Side-chain replacements in a nanobody against a DUF3081 protein

The target is a DUF3081 domain-containing protein from Thalassotalea, possibly a single domain of it: MKLNKHLLVFNHIISHGEHKDGKYWLENLSAWHDLDGYTCFLGYKDLVMTIYFHNRFNFDYQDKQTLEKFHRIIERYELDAHE

The starting nanobody, numbered sequentially rather than by an antibody scheme, is: QVQLQESGGGLVQAGGSLRLSCAASGRTLSTFSMGWFRQAPGTEREFVAAIKGSNDYTYYADSVKGRFTISIDKAKNTVYLQMNSLKPEDTAVYYCAAMDTSPNVPAETYWGQGTQVTVSS

All structures and binding outcomes here are computed predictions, not experimental measurements.

The first mutant, S102L in the nanobody's CDR3, ranks worse than the starting design, which remains the incumbent. Serine and leucine both hydrogen-bond to target K23 through their backbone, so the larger, greasy side chain gains nothing there. Elsewhere, binder Y59 loses its hydrogen bond to target D34.

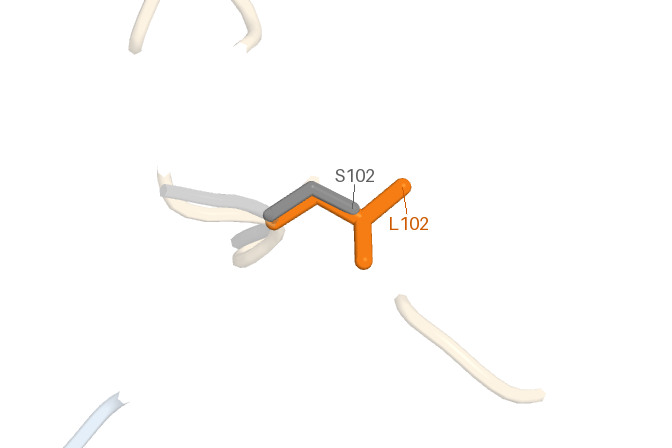
S102L has no target residue close enough to draw; close-ups show old side chains in gray, new ones in orange and target residues in blue. These views use one predicted model apiece and draw its polar contacts as dashes; the text counts only contacts that most of the models share.

Y59R, in CDR2, is expected to be a stronger binder and becomes the incumbent. The tyrosine hydrogen-bonds to target D34 and rests against D36 and Y52. Arginine keeps the Y52 contact, forms salt bridges with both aspartates and hydrogen-bonds to target T39. A long, positive side chain probably suits this acidic patch. Binder K52 also gains a salt bridge with target D60.

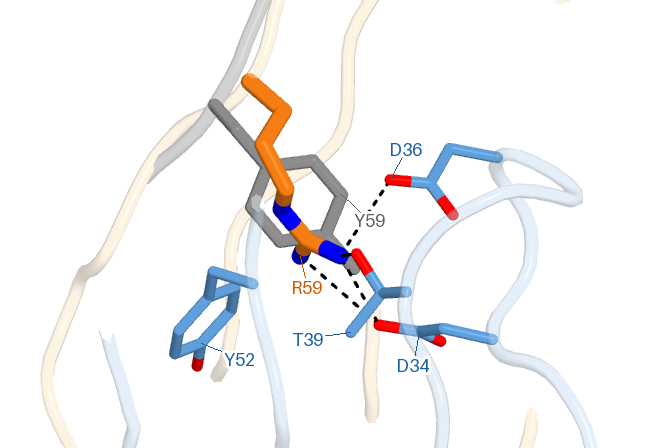
Y59R with target D34, D36, T39 and Y52.

With D100T, in CDR3, the mutant comes out far behind in the prediction and is dropped. Neither residue touches the target steadily, so local contacts do not explain this. The effect may be indirect, since binder R59 loses its salt bridge with target D34 and binder T109 leaves target L35.

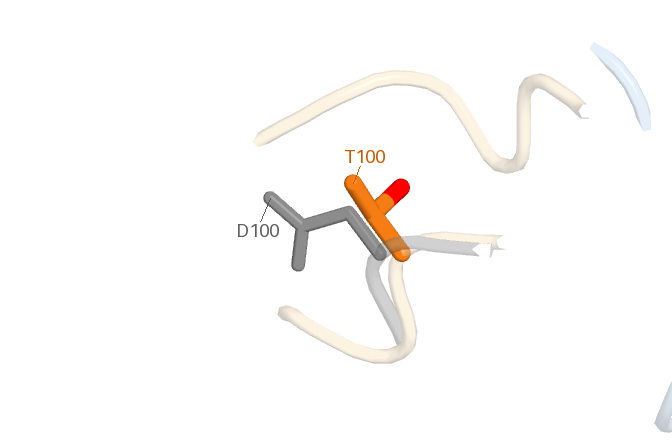
D100T, with no target residue near enough to draw.

P103D, also in CDR3, ranks worse and is set aside. Proline lies against target K45, D46 and V48. Aspartate keeps the backbone hydrogen bond to target K23, but of that packing retains only V48. A negative charge may be unwelcome so near target D46.

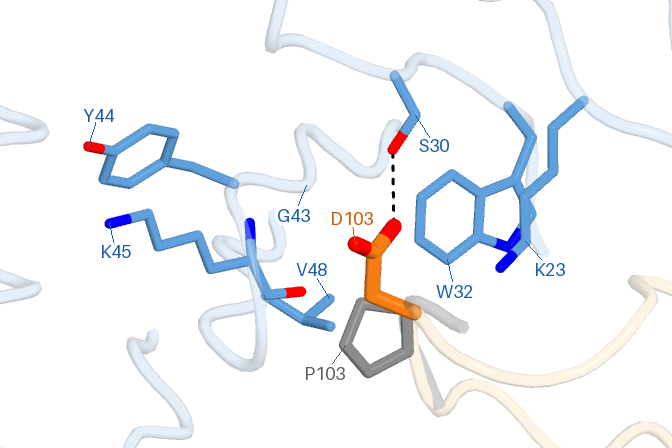
P103D with target K23, S30, W32, G43, Y44, K45 and V48.

The next mutant combines N55D, M99K and D100T, and comes out ahead in the prediction, so all three are carried forward. In CDR2, N55 only grazes target Y52 and N58, whereas aspartate presses against both and hydrogen-bonds to Y52. In CDR3, lysine preserves methionine's contacts with target D34 and L35 and adds a hydrogen bond to the backbone of target H33. Binder T100 just brushes target W32. No single replacement can take the credit, and D100T, so costly alone, shows how much context can matter.

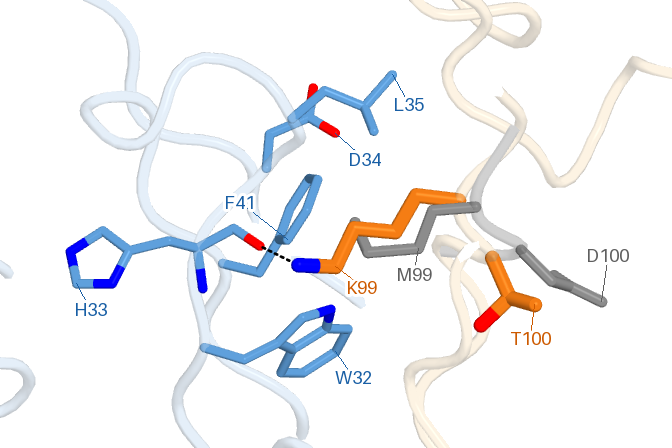
M99K and D100T with target W32, H33, D34, L35 and F41.

K52H, in CDR2, ranks about level with the incumbent and is not adopted. Lysine lies against target F41 and T50, hydrogen-bonds to T50 and pairs with D60. Histidine holds on to T50 and meets target Y52, but gives up F41 and the salt bridge, which therefore seems dispensable.

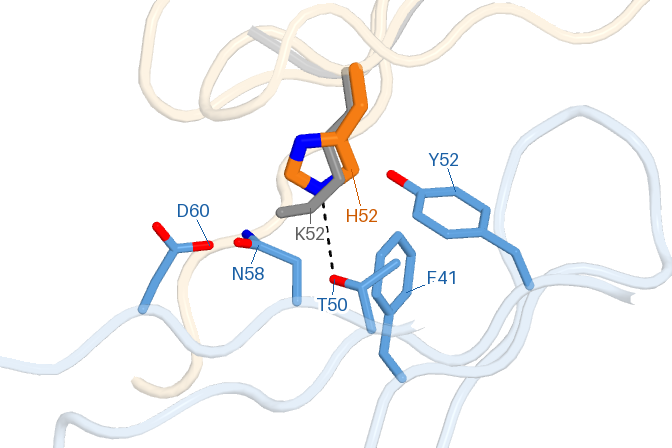
K52H with target F41, T50, Y52, N58 and D60.

Together, R59H, V105G and T109S are expected to make a much weaker binder, and the incumbent stays. Histidine still hydrogen-bonds to target D36, but arginine's salt bridges and its contacts with target T39 and Y52 disappear. In CDR3, glycine keeps valine's backbone bond to target K23, while serine loses threonine's faint touch on target L35. Binder K99 also lets go of target H33 and D34. The weakened hold on the acidic patch is a plausible cause, though the replacements are not separated.

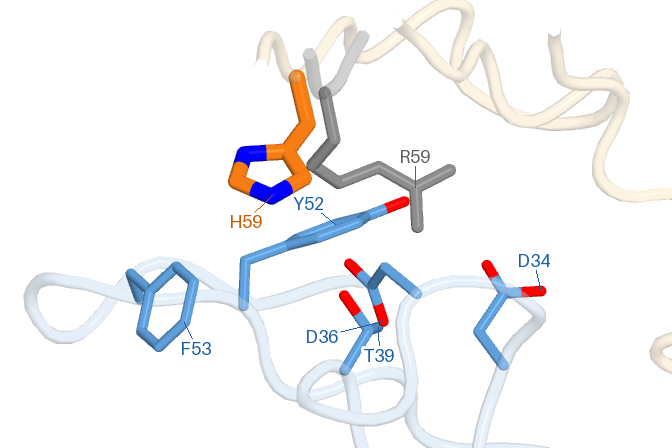
R59H with target D34, D36, T39, Y52 and F53.

S33T, in CDR1, leaves the ranking essentially unchanged and is not kept. Both hydroxyl side chains hydrogen-bond to target D34. Threonine, with its extra methyl, also nestles against D34 and L35, but framework residue F47 loses touch with that leucine, perhaps cancelling the gain.

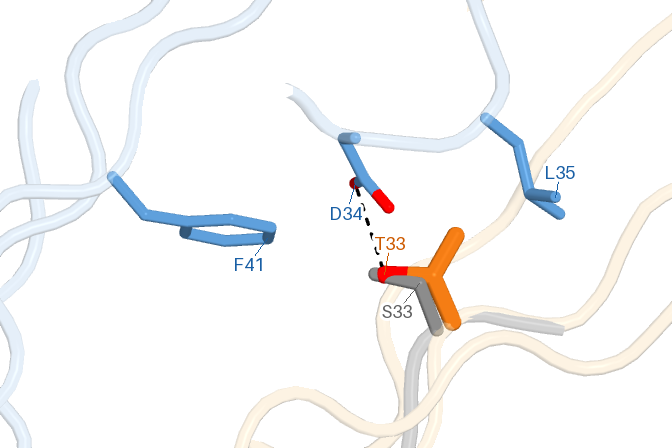
S33T with target D34, L35 and F41.

S102E comes out about even in the prediction, so serine stays. Glutamate makes the same backbone bond to target K23 and forms no salt bridge. This position may prefer polar side chains to leucine, although its own contacts do not show why.

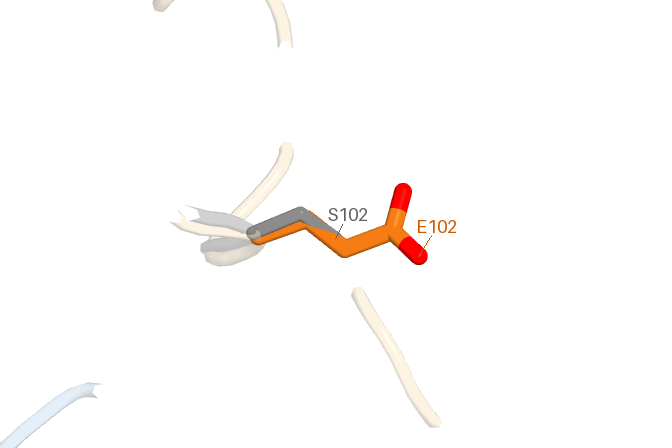
S102E, with no target residue near enough to draw.

P103N ranks better and becomes the new incumbent. Proline's packing against target K45, D46 and L47 gives way to hydrogen bonds with target S30 and the K45 backbone, plus contact with G43; the backbone bond to K23 persists. Asparagine is about the size of aspartate, but its neutral amide can donate hydrogen bonds, which may explain their opposite outcomes. Elsewhere, binder K52 gains a hydrogen bond to target N58, and the backbone of binder T100 gains one to target W32.

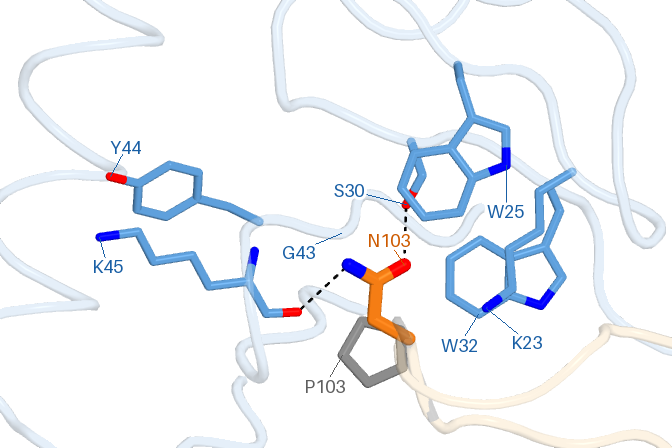
P103N with target K23, W25, S30, W32, G43, Y44 and K45.

A mutant carrying D55W, Y57F and N103W falls far behind in the prediction and is discarded. Binder W55 touches target N58 but loses Y52, hydrogen bond included. F57, in CDR2, keeps tyrosine's contact with target Y52 but not R56. Binder W103 rests on target D46, forfeiting the bonds to S30 and K45. The bulky tryptophans probably fit these polar sites poorly, but the blame cannot be apportioned.

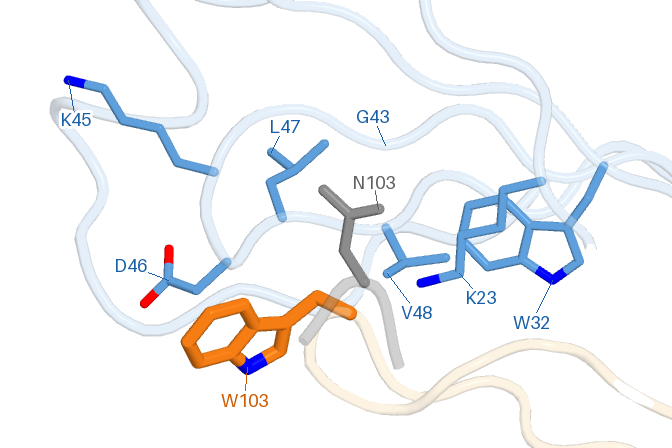
N103W with target K23, W32, G43, K45, D46, L47 and V48.

T101V, in CDR3, ranks much the same as the incumbent, which stands. Valine has threonine's shape without its hydroxyl, and it keeps the contact with target F41 while adding V48. Binder T100 loses its backbone bond to target W32, possibly offsetting the extra packing.

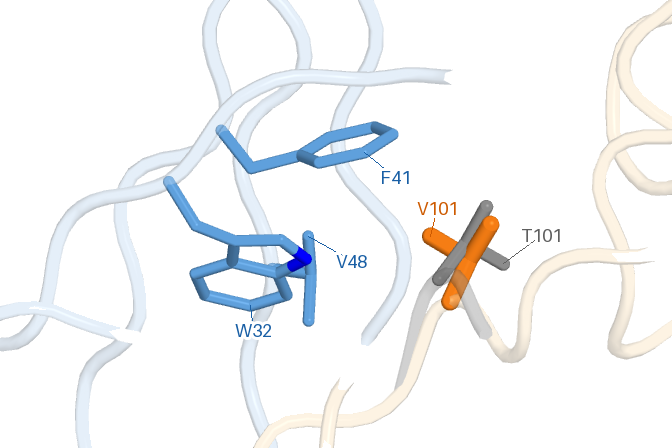
T101V with target W32, F41 and V48.

Y57F alone is expected to bind about as well as the incumbent and is not retained. Like tyrosine, phenylalanine lies against target Y52 and R56, and it also reaches F53. The hydroxyl seems unnecessary, which points toward the tryptophans as the trouble in the earlier combination.

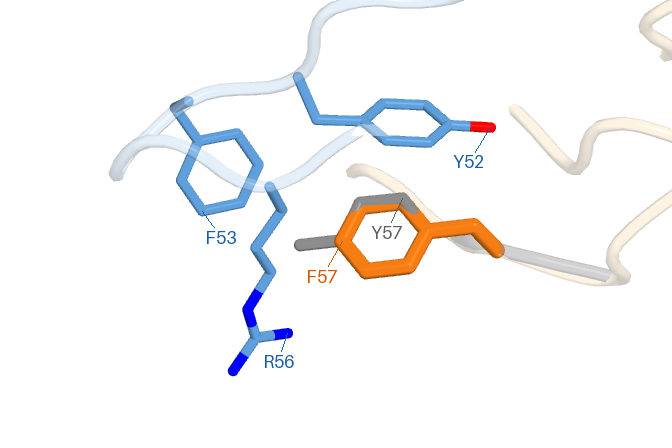
Y57F with target Y52, F53 and R56.

Y57V also finishes level in the prediction, and tyrosine stays. The smaller valine still touches target Y52 but no longer R56. Even the aromatic ring appears optional here.

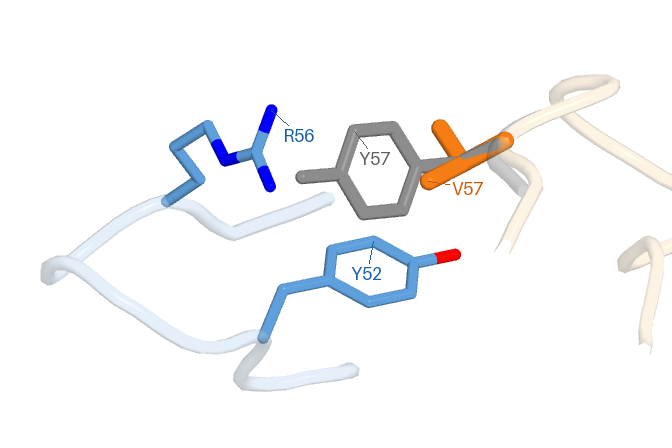
Y57V with target Y52 and R56.

A107G, in CDR3, ranks far worse and is dropped. Alanine makes a backbone-to-backbone hydrogen bond with target D21 and tucks against G22, K23 and W32. The glycine mutant cannot be placed confidently on the target, so its contacts are unknown. Removing the methyl may both leave a gap and loosen the loop.

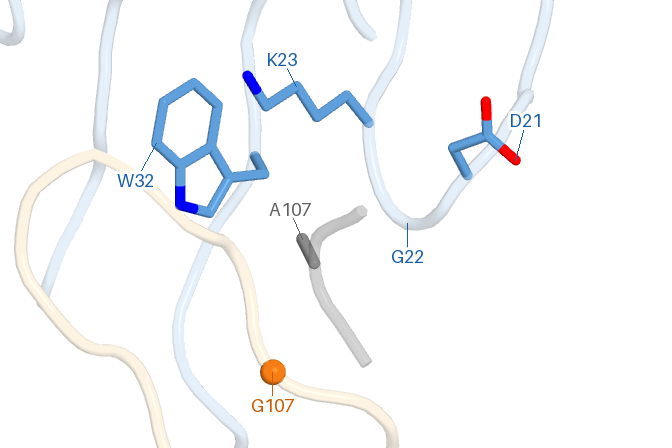
A107G with target D21, G22, K23 and W32.

V105S makes no clear difference to the ranking, so valine remains. Either residue bonds to target K23 through its backbone, which probably explains why a polar side chain can stand in for a nonpolar one.

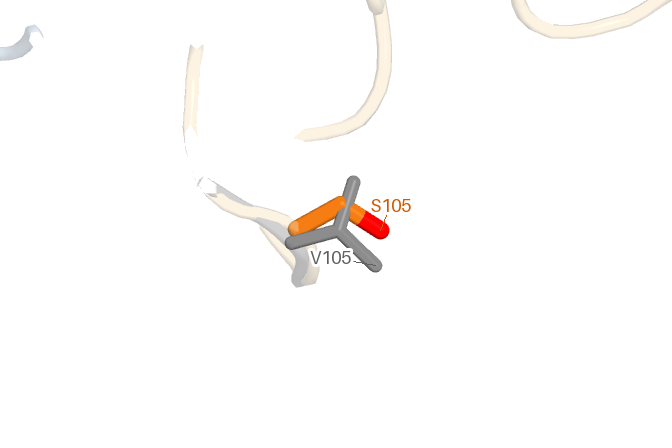
V105S, with no target residue near enough to draw.

With D55S, the nanobody is expected to be a weaker binder, and the incumbent holds. Aspartate hydrogen-bonds to target Y52 and sits against both Y52 and N58, while serine scarcely reaches Y52. Serine is probably too short, so polarity alone seems insufficient.

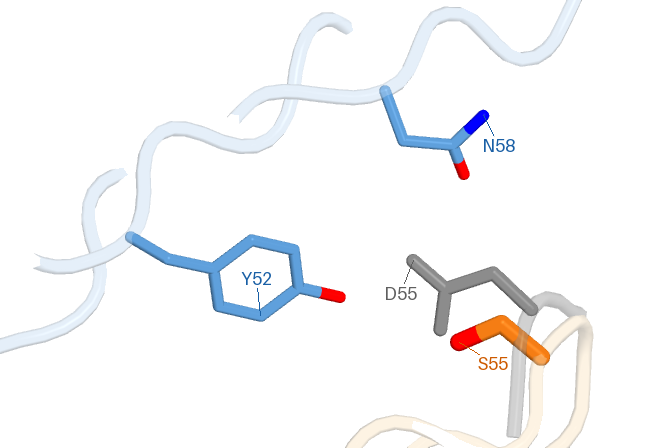
D55S with target Y52 and N58.

S33K, N103Q and P106W together rank far worse and are not kept. In the incumbent, S33 hydrogen-bonds to target D34, N103 bonds to target S30 and K45, and CDR3 residue P106 leans on target D21. Every replacement is larger, so crowding is conceivable, but the mutant has no reliable modelled position and the cause stays uncertain.

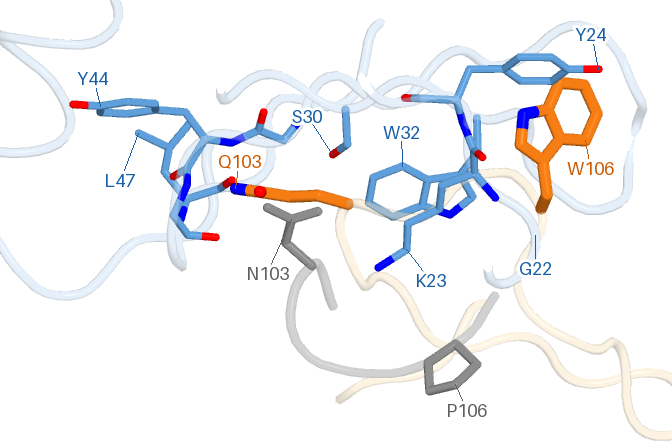
P106W and N103Q, laid onto the incumbent's pose, with target G22, K23, Y24, S30, W32, G43, Y44, K45 and L47.

The best design overall carries N55D, Y59R, M99K, D100T and P103N. It ranks far better than the start, and its interface is predicted with confidence: QVQLQESGGGLVQAGGSLRLSCAASGRTLSTFSMGWFRQAPGTEREFVAAIKGSDDYTRYADSVKGRFTISIDKAKNTVYLQMNSLKPEDTAVYYCAAKTTSNNVPAETYWGQGTQVTVSS

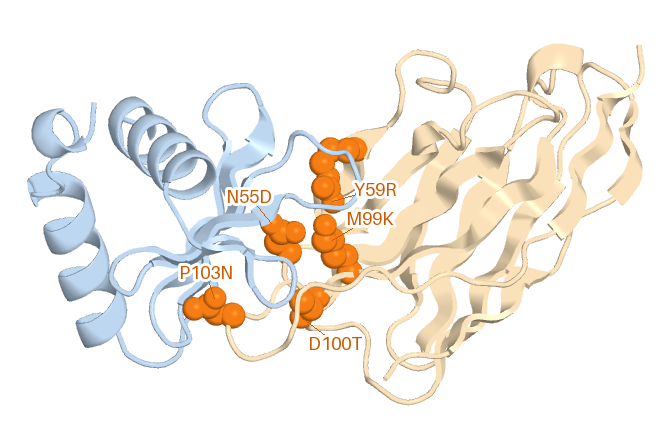
The final complex, with the target pale blue, the binder pale orange and side chains that differ from the start as orange spheres.

The predictions favor a binder that meets target D34 and D36 with a long, positive side chain, arginine at 59, alongside a small hydroxyl residue at 33. Target L35 offers a nonpolar contact, covered by binder F37, F47, A97 and the stem of K99. At target Y52 and N58, aspartate at binder position 55 does better than serine. The K99 and T100 replacements are supported only in combination with D55.

In CDR3, the predictions favor backbone hydrogen bonds to target K23 and D21, alanine at 107 against target W32, and asparagine at 103 to bond with target S30 and the K45 backbone. Binder positions 52, 57, 101 and 105 show some freedom, but gain nothing from the single replacements tried. The choices to avoid are glycine at 107, aspartate at 103, serine at 55, leucine at 102 and D100T on its own. Bulky residues at 33, 55, 103 or 106, and histidine at 59, are also suspect, though they appear only in combined mutants.